# Editing an antibody Fv against a GreA/GreB C-terminal domain protein

The surface covered by the starting antibody took in the target's N-terminus, a short helix with its adjoining loop, and a stretch near the C-terminus. The target was a Bacteroidota protein containing a transcription elongation factor GreA/GreB C-terminal domain.

Target sequence: MKYDTLILEKKEYVYLKRILNISGYAEDFETQKSLQRLTDELKNAQILDELDMPQDVIRFNSKITVKSNKGWSKKIQIVIPALKDLDLDRISILTPLASALLGYAQSDIIQWNLPSGLQELEIVEVTQDQFLEKIEVHI

Starting Fv: VH: EVQLLESGGGLVQPGGSLRLSCAASGFTIRLQDMGWVRQAPGKGLEWVSSIDGGKGKTYYADSVKGRFTISRDNSKNTLYLQMNSLRAEDTAVYYCAKNSPYTGRNAFAYWGQGTLVTVSS VL: DIQMTQSPSSLSASVGDRVTITCRASQYIDNKLNWYQQKPGKAPKLLIYSASSLQSGVPSRFSGSGSGTDFTLTISSLQPEDFATYYCQQGYSDLITFGQGTKVEIK

Predicted structure:
């Protein structure tokens, strides 16, 4: 891991914790398993203010090029569930792939455990999209 | 608010040394990509050196490699440029600059006001 | 080394004119091209990053286009405060390079 831990922005972390608490009953077992892994990984994450965030960490609205050691590659954008749009390659954070990637950095290699077998995912490129709706948290 | 404040510029003779400082405020430099860009009087912009956030890999323009060293002190939130074996062609205003989370690698979103280095006999 | 060549070196235009500045890279740089504005005695200011993305706080009359090797900065309606020198810069290589600059003078 480039930064030794997951890294999340402060408001995005609060939002993520909230949706993980209410999503623990997802119908799909693989989704539940992936969200539980993310929940466990968040325990040791670095939580930073916006201005302290590195430019190459996967966040909400990040556009990611990911490559598998099984020979496939995808360009995706991770979004909140309400902004899901598969025609624009926008996948929800509440999916196995998106929840496996959040908080990792460009050049990181991730072990992705699927029923079909273990895959190794390489984060080839991360770009940030500040023009898509930002996450707001009411206190 | 992000602020970068350069200091340590001045007059130095050829072959001399100088250390520039860039005091950062409004953010923590530890995970930020930062660099130095210079501008000789009446000339364009020339990139000098960069340091990556996190593990701190360094990069240098060929014109300064082996003579200049970029570094940072995370406890002081300060970027440095150690300039050795100075030459007349190193005379310039030196700017400290950083990216932002959104502009990506190697795009300088924030700049200091610069510090003048004059290398003259 | 990736050489960046701007054109023109200078230009004069009237308030309200459409101004176009071009930048050519000596090799493929994807969309990793940035545009800066610099006024006399001031630090550079980022206008455009990633070829076409407008930096926060920059007026919408500024726009960028291009990919690969050929890039363009456009000012749709020149204003008096746009008197400055403009630089392109590639960030594709870890050995960063700037164009030589384009001076825009207001008639």

HC and LC denote the antibody's heavy and light chains, each numbered sequentially rather than by an antibody scheme. All structures and binding changes came from computational prediction, not measurement. Each step edited the reference, meaning the best design so far, and was compared with it.

## Step 1: HC Thr28 to Arg, LC Ser53 to Phe

The predicted binding outcome for this pair, relative to the starting design, was a gain. In CDR-H1, Arg28 kept threonine's backbone hydrogen bond to target Asp52 and also packed against that residue. In CDR-L2, Ser53 had only grazed target Phe131, whereas Phe53 lay against it, a natural pairing of aromatic rings. Either edit could have helped, and both were carried forward.

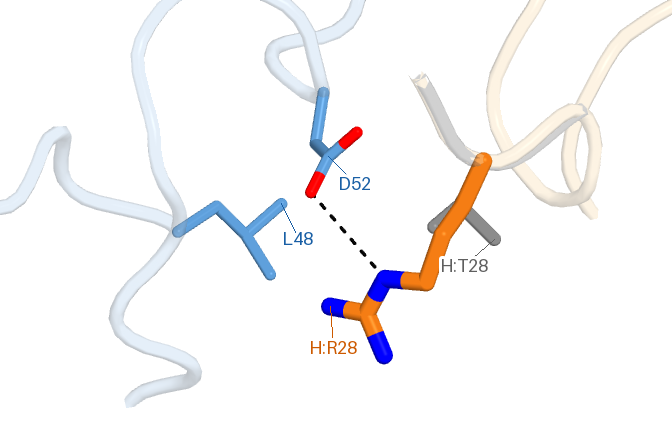
HC Thr28 to Arg near target Leu48 and Asp52, with the old side chain gray, the new one orange and target residues blue. Only one of the repeated predictions is pictured each time, with dashes for its possible hydrogen bonds; a bond that most other predictions lack is treated as absent in the text.

## Step 2: HC Gly54 to Ile, HC Tyr102 to Phe, HC Arg105 to Tyr

These edits made for a far worse predicted binder, with no reliable placement on the target. In the reference, HC Gly54 had brushed target Tyr3, while in CDR-H3 Tyr102 had rested on target Gln128, Asp129 and Gln130. HC Arg105 had made a backbone hydrogen bond to target Gln55 but sat near the like-charged target Lys2. No single cause could be identified.

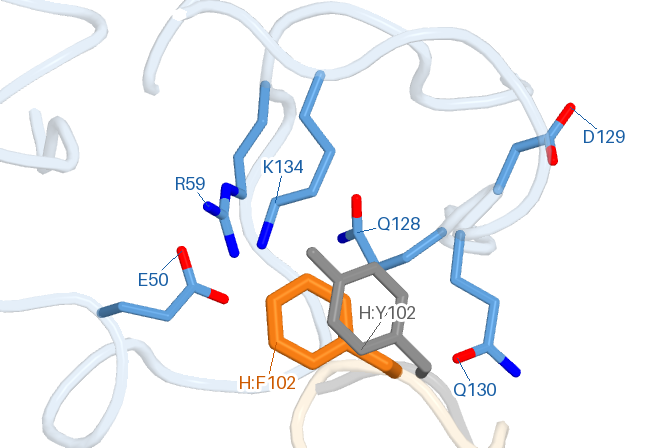
HC Tyr102 to Phe, overlaid on the reference pose, near target Glu50 and Gln128 to Gln130.

## Step 3: HC Gly53 to Val, LC Lys32 to Ile

With this pair, modelled binding deteriorated. HC Val53, like the glycine, only skimmed target Tyr3. In CDR-L1, uncharged Ile32 gave up lysine's salt bridge to target Glu125 and found no lasting contact. That plausibly outweighed a new hydrogen bond from HC Asn99 to target Gln55 and the easing of the repulsion at HC Arg105.

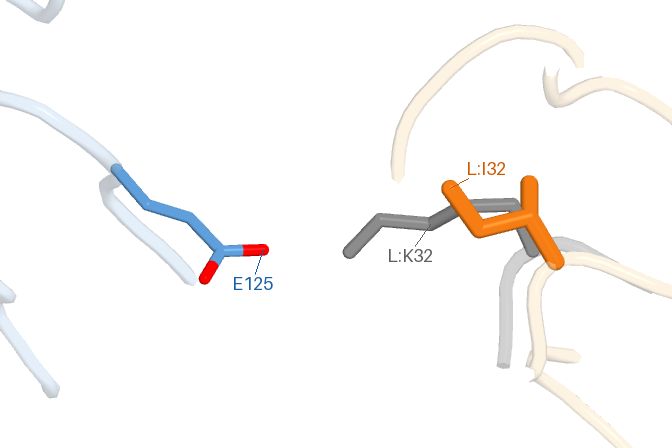
LC Lys32 to Ile near target Glu125.

## Step 4: HC Gly54 to Arg, LC Lys32 to Ile

The computed outcome here was a large loss, and the binding position became uncertain. The LC charge that had paired with target Glu125 was again removed. HC Gly54, in CDR-H2 beside target Tyr3, had now been replaced unsuccessfully twice, suggesting little tolerance for bulk, though neither test stood alone.

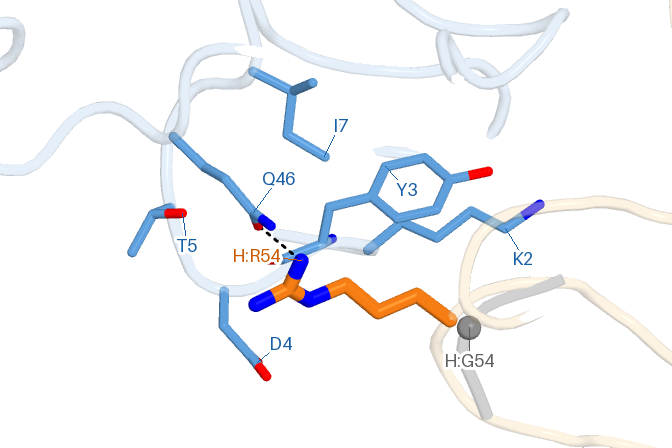
HC Gly54 to Arg near target Lys2, Tyr3 and Asp4.

## Step 5: HC Arg28 to Asn, HC Gly104 to Leu

Against the target, these edits gave a much weaker predicted binder without a dependable pose. Asparagine shortened the side chain that had lain against target Asp52. Leucine enlarged a CDR-H3 glycine at the edge of target Gln55 and may have restricted the loop's shape.

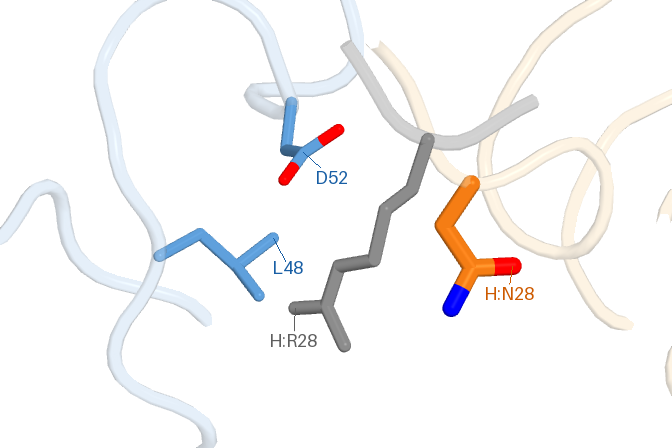
HC Arg28 to Asn near target Leu48 and Asp52.

## Step 6: HC Gly53 to Phe, LC Tyr49 to Ala

For this pair, expected binding fell sharply, and no trustworthy complex emerged. Phenylalanine put a large ring where glycine had just reached target Tyr3. Alanine removed the framework tyrosine that had hydrogen-bonded to target Gln130. Either crowding or the missing bond might have been responsible.

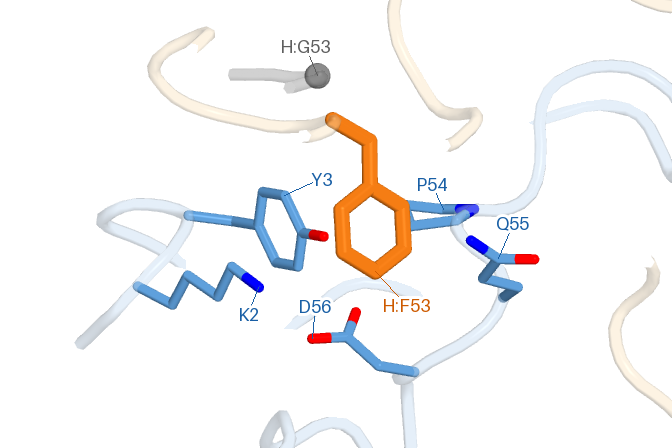
HC Gly53 to Phe near target Tyr3, Pro54 and Gln55.

## Step 7: HC Arg28 to Tyr, HC Asp33 to Pro, HC Tyr102 to Arg

The predicted result was a large loss, with the antibody's placement unresolved. The edits altered the packing partner of target Asp52, put a backbone-constraining proline near target Gln55, and replaced the ring lying across target Gln128 to Gln130 with a flexible cation. Their effects could not be separated.

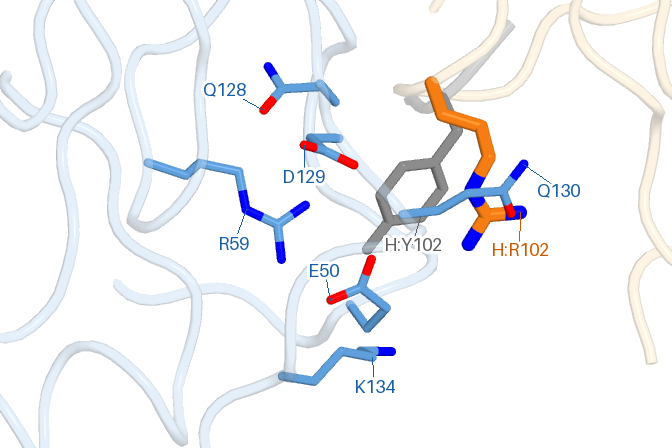
HC Tyr102 to Arg, overlaid on the reference pose, near target Glu50, Arg59 and Gln128 to Gln130.

## Step 8: HC Gly26 to Trp, HC Lys55 to Gln, LC Tyr49 to Phe

This combination made for a worse modelled binder. HC Trp26, despite its size, met target Leu51 as faintly as glycine had. HC Gln55 stayed loosely near target Lys2 and Asp4, but lacked lysine's charge to complement the aspartate. LC Phe49, having no hydroxyl, lost the hydrogen bond to target Gln130, the clearest candidate for the decline.

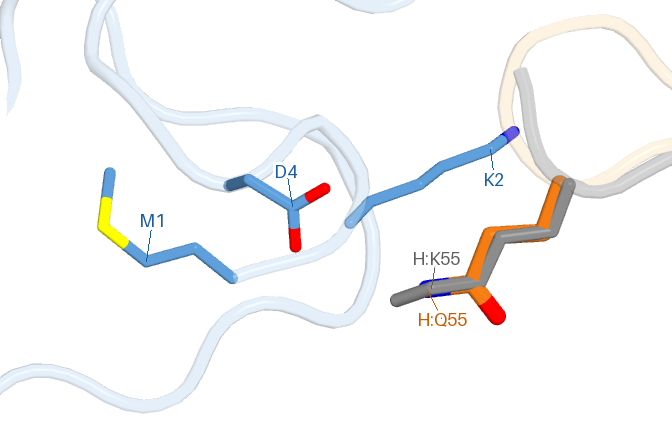
HC Lys55 to Gln near target Met1, Lys2 and Asp4.

## Step 9: HC Arg28 to Thr, HC Pro101 to Val

After these edits, predicted binding remained essentially unchanged. HC Thr28 kept the backbone bond to target Asp52 and traded arginine's packing for further hydrogen bonding. HC Val101 settled against target Met53 and Gln55, which proline had touched only lightly. The edits may have been neutral or offsetting, and neither was kept.

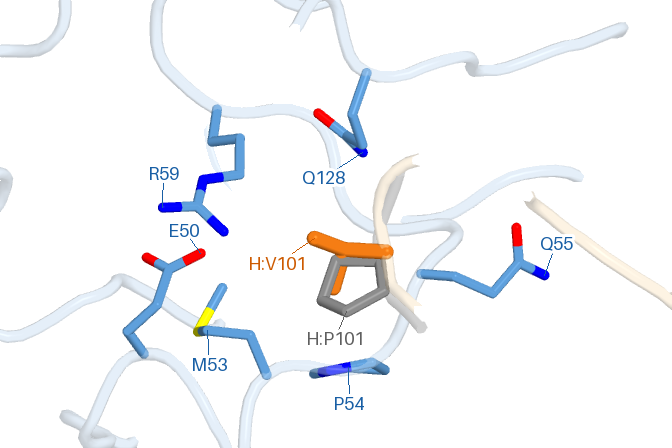
HC Pro101 to Val near target Met53, Gln55 and Arg59.

## Step 10: HC Arg28 to Phe, HC Gln32 to Phe

The modelled outcome for this pair was a large loss. HC Phe28 lost its hold on target Asp52. HC Phe32 packed there but could not reproduce glutamine's hydrogen bonds to the backbone of target Asp52 and Met53. HC Val2 and Phe27 left target Leu51, and HC Tyr102 left target Asp129. New packing by HC Pro101 on target Leu51 and HC Tyr102 on target Glu50 apparently could not compensate.

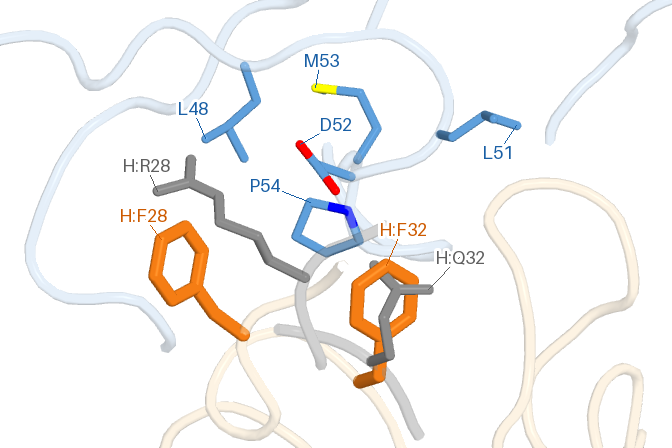
HC Gln32 to Phe and HC Arg28 to Phe near target Leu51, Asp52 and Met53.

## Step 11: HC Asp33 to Leu, HC Arg105 to Lys, LC Leu54 to Phe

Together these edits made for a better predicted binder. HC Lys105 packed against target Gln55 in place of arginine's backbone bond and no longer crowded target Lys2, which gained a salt bridge with HC Asp52. That more favorable arrangement of charges may explain the gain. HC Leu33 lost aspartate's faint contact with target Gln55, while LC Phe54 grazed target Phe131 as well as Gln130. None was tested alone, and all three were carried forward.

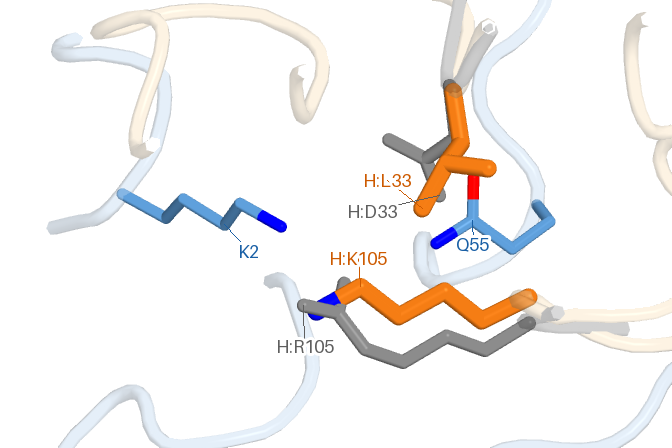
HC Arg105 to Lys and HC Asp33 to Leu near target Lys2 and Gln55.

## Step 12: HC Arg28 to Pro, HC Gly53 to Asn

Relative to the new reference, computed binding deteriorated greatly. HC Pro28 still packed against target Asp52 but lost the backbone hydrogen bond; proline has no amide hydrogen to donate. HC Phe27 also left target Leu51. HC Asn53 gained hydrogen bonds to target Tyr3 and Gln55, and new packing appeared elsewhere, so added contacts alone did not ensure improvement.

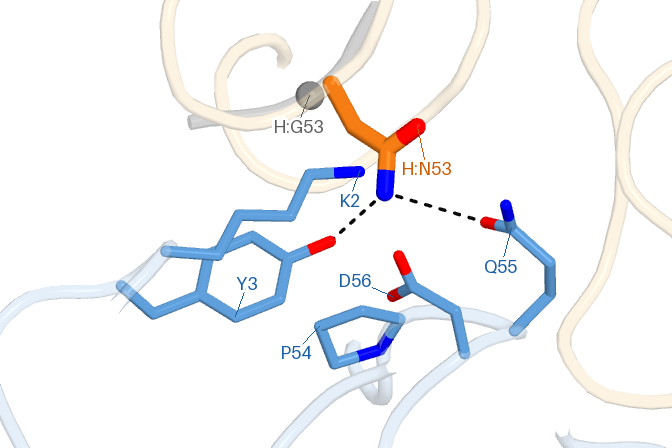
HC Gly53 to Asn near target Tyr3 and Gln55.

## Step 13: HC Gln32 to Leu, HC Pro101 to Phe, LC Lys32 to Asn

The expected effect on binding was a large loss. HC Leu32 gave up the bonds to the backbone of target Asp52 and Met53, and LC Asn32 lost the salt bridge to target Glu125. HC Phe101 packed broadly across target Met53 to Gln55, Arg59 and Gln128, while HC Tyr102 switched its hydrogen bond from target Glu50 to Lys134. The extra packing seemingly could not replace the lost polar contacts.

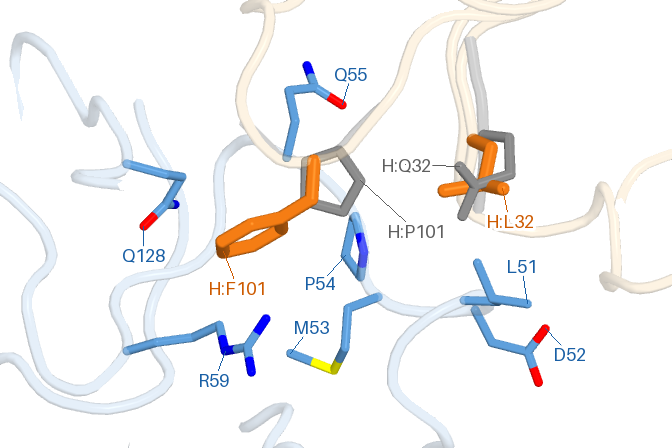
HC Pro101 to Phe and HC Gln32 to Leu near target Asp52 to Gln55, Arg59 and Gln128.

## Step 14: HC Pro101 to Glu, HC Tyr102 to Phe, LC Phe53 to Asn

These edits produced a far worse predicted binder that could not be placed with confidence. HC Glu101 put a negative charge where proline had lain near target Glu50 and Arg59. HC Phe102 lacked the hydroxyl to bond with target Glu50, and LC Asn53 lacked the ring that had met target Phe131. Any of these could have contributed.

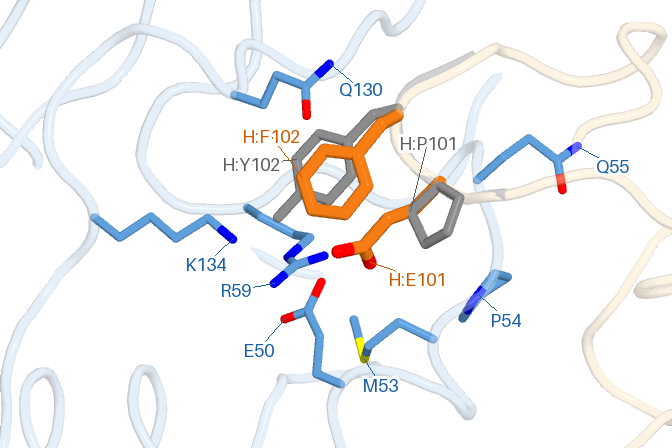
HC Pro101 to Glu and HC Tyr102 to Phe, overlaid on the reference pose, near target Glu50, Arg59 and Gln130.

## The final design

The best design came from step 11 and had a confidently modelled interface. It carried HC Arg28, Leu33 and Lys105 with LC Phe53 and Phe54, and was predicted to bind better than the start.

Final Fv: VH: EVQLLESGGGLVQPGGSLRLSCAASGFRIRLQLMGWVRQAPGKGLEWVSSIDGGKGKTYYADSVKGRFTISRDNSKNTLYLQMNSLRAEDTAVYYCAKNSPYTGKNAFAYWGQGTLVTVSS VL: DIQMTQSPSSLSASVGDRVTITCRASQYIDNKLNWYQQKPGKAPKLLIYSASFFQSGVPSRFSGSGSGTDFTLTISSLQPEDFATYYCQQGYSDLITFGQGTKVEIK

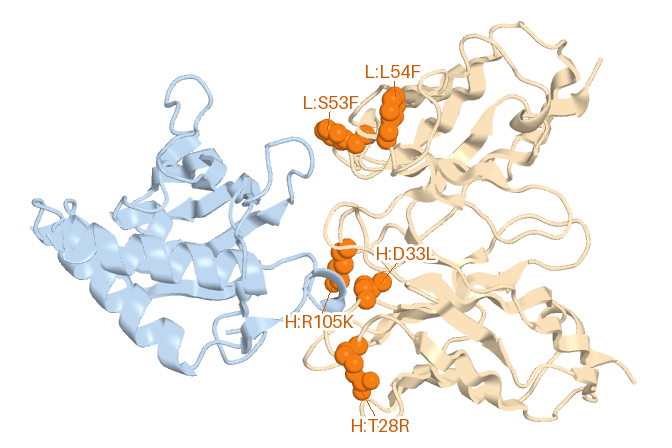
The final complex, with the target pale blue, the binder pale orange and side chains changed from the start as orange spheres.

## What this target wanted from a binder

Around the target's short helix, the predictions favored polar anchors: Gln at HC 32 for the backbone of target Asp52 and Met53, and Arg or Thr at HC 28 keeping the backbone bond to target Asp52. Nonpolar packing came from HC Phe27 on target Leu51 and HC Leu31 on target Tyr3 and Pro54.

Toward the C-terminus they favored aromatics: HC Tyr102 across target Gln128 to Gln130 with a bond to Glu50, LC Tyr49 bonding to target Gln130, and LC Phe53 against target Phe131. Complementary charges completed the interface, pairing LC Lys32 with target Glu125, HC Lys55 with target Asp4, and HC Asp52 with target Lys2.

The predictions argued against enlarging HC Gly53, Gly54 or Gly104, trading polar anchors for hydrophobic bulk, and crowding target Lys2 with positive charge. Because every step combined edits, these preferences remained inferences.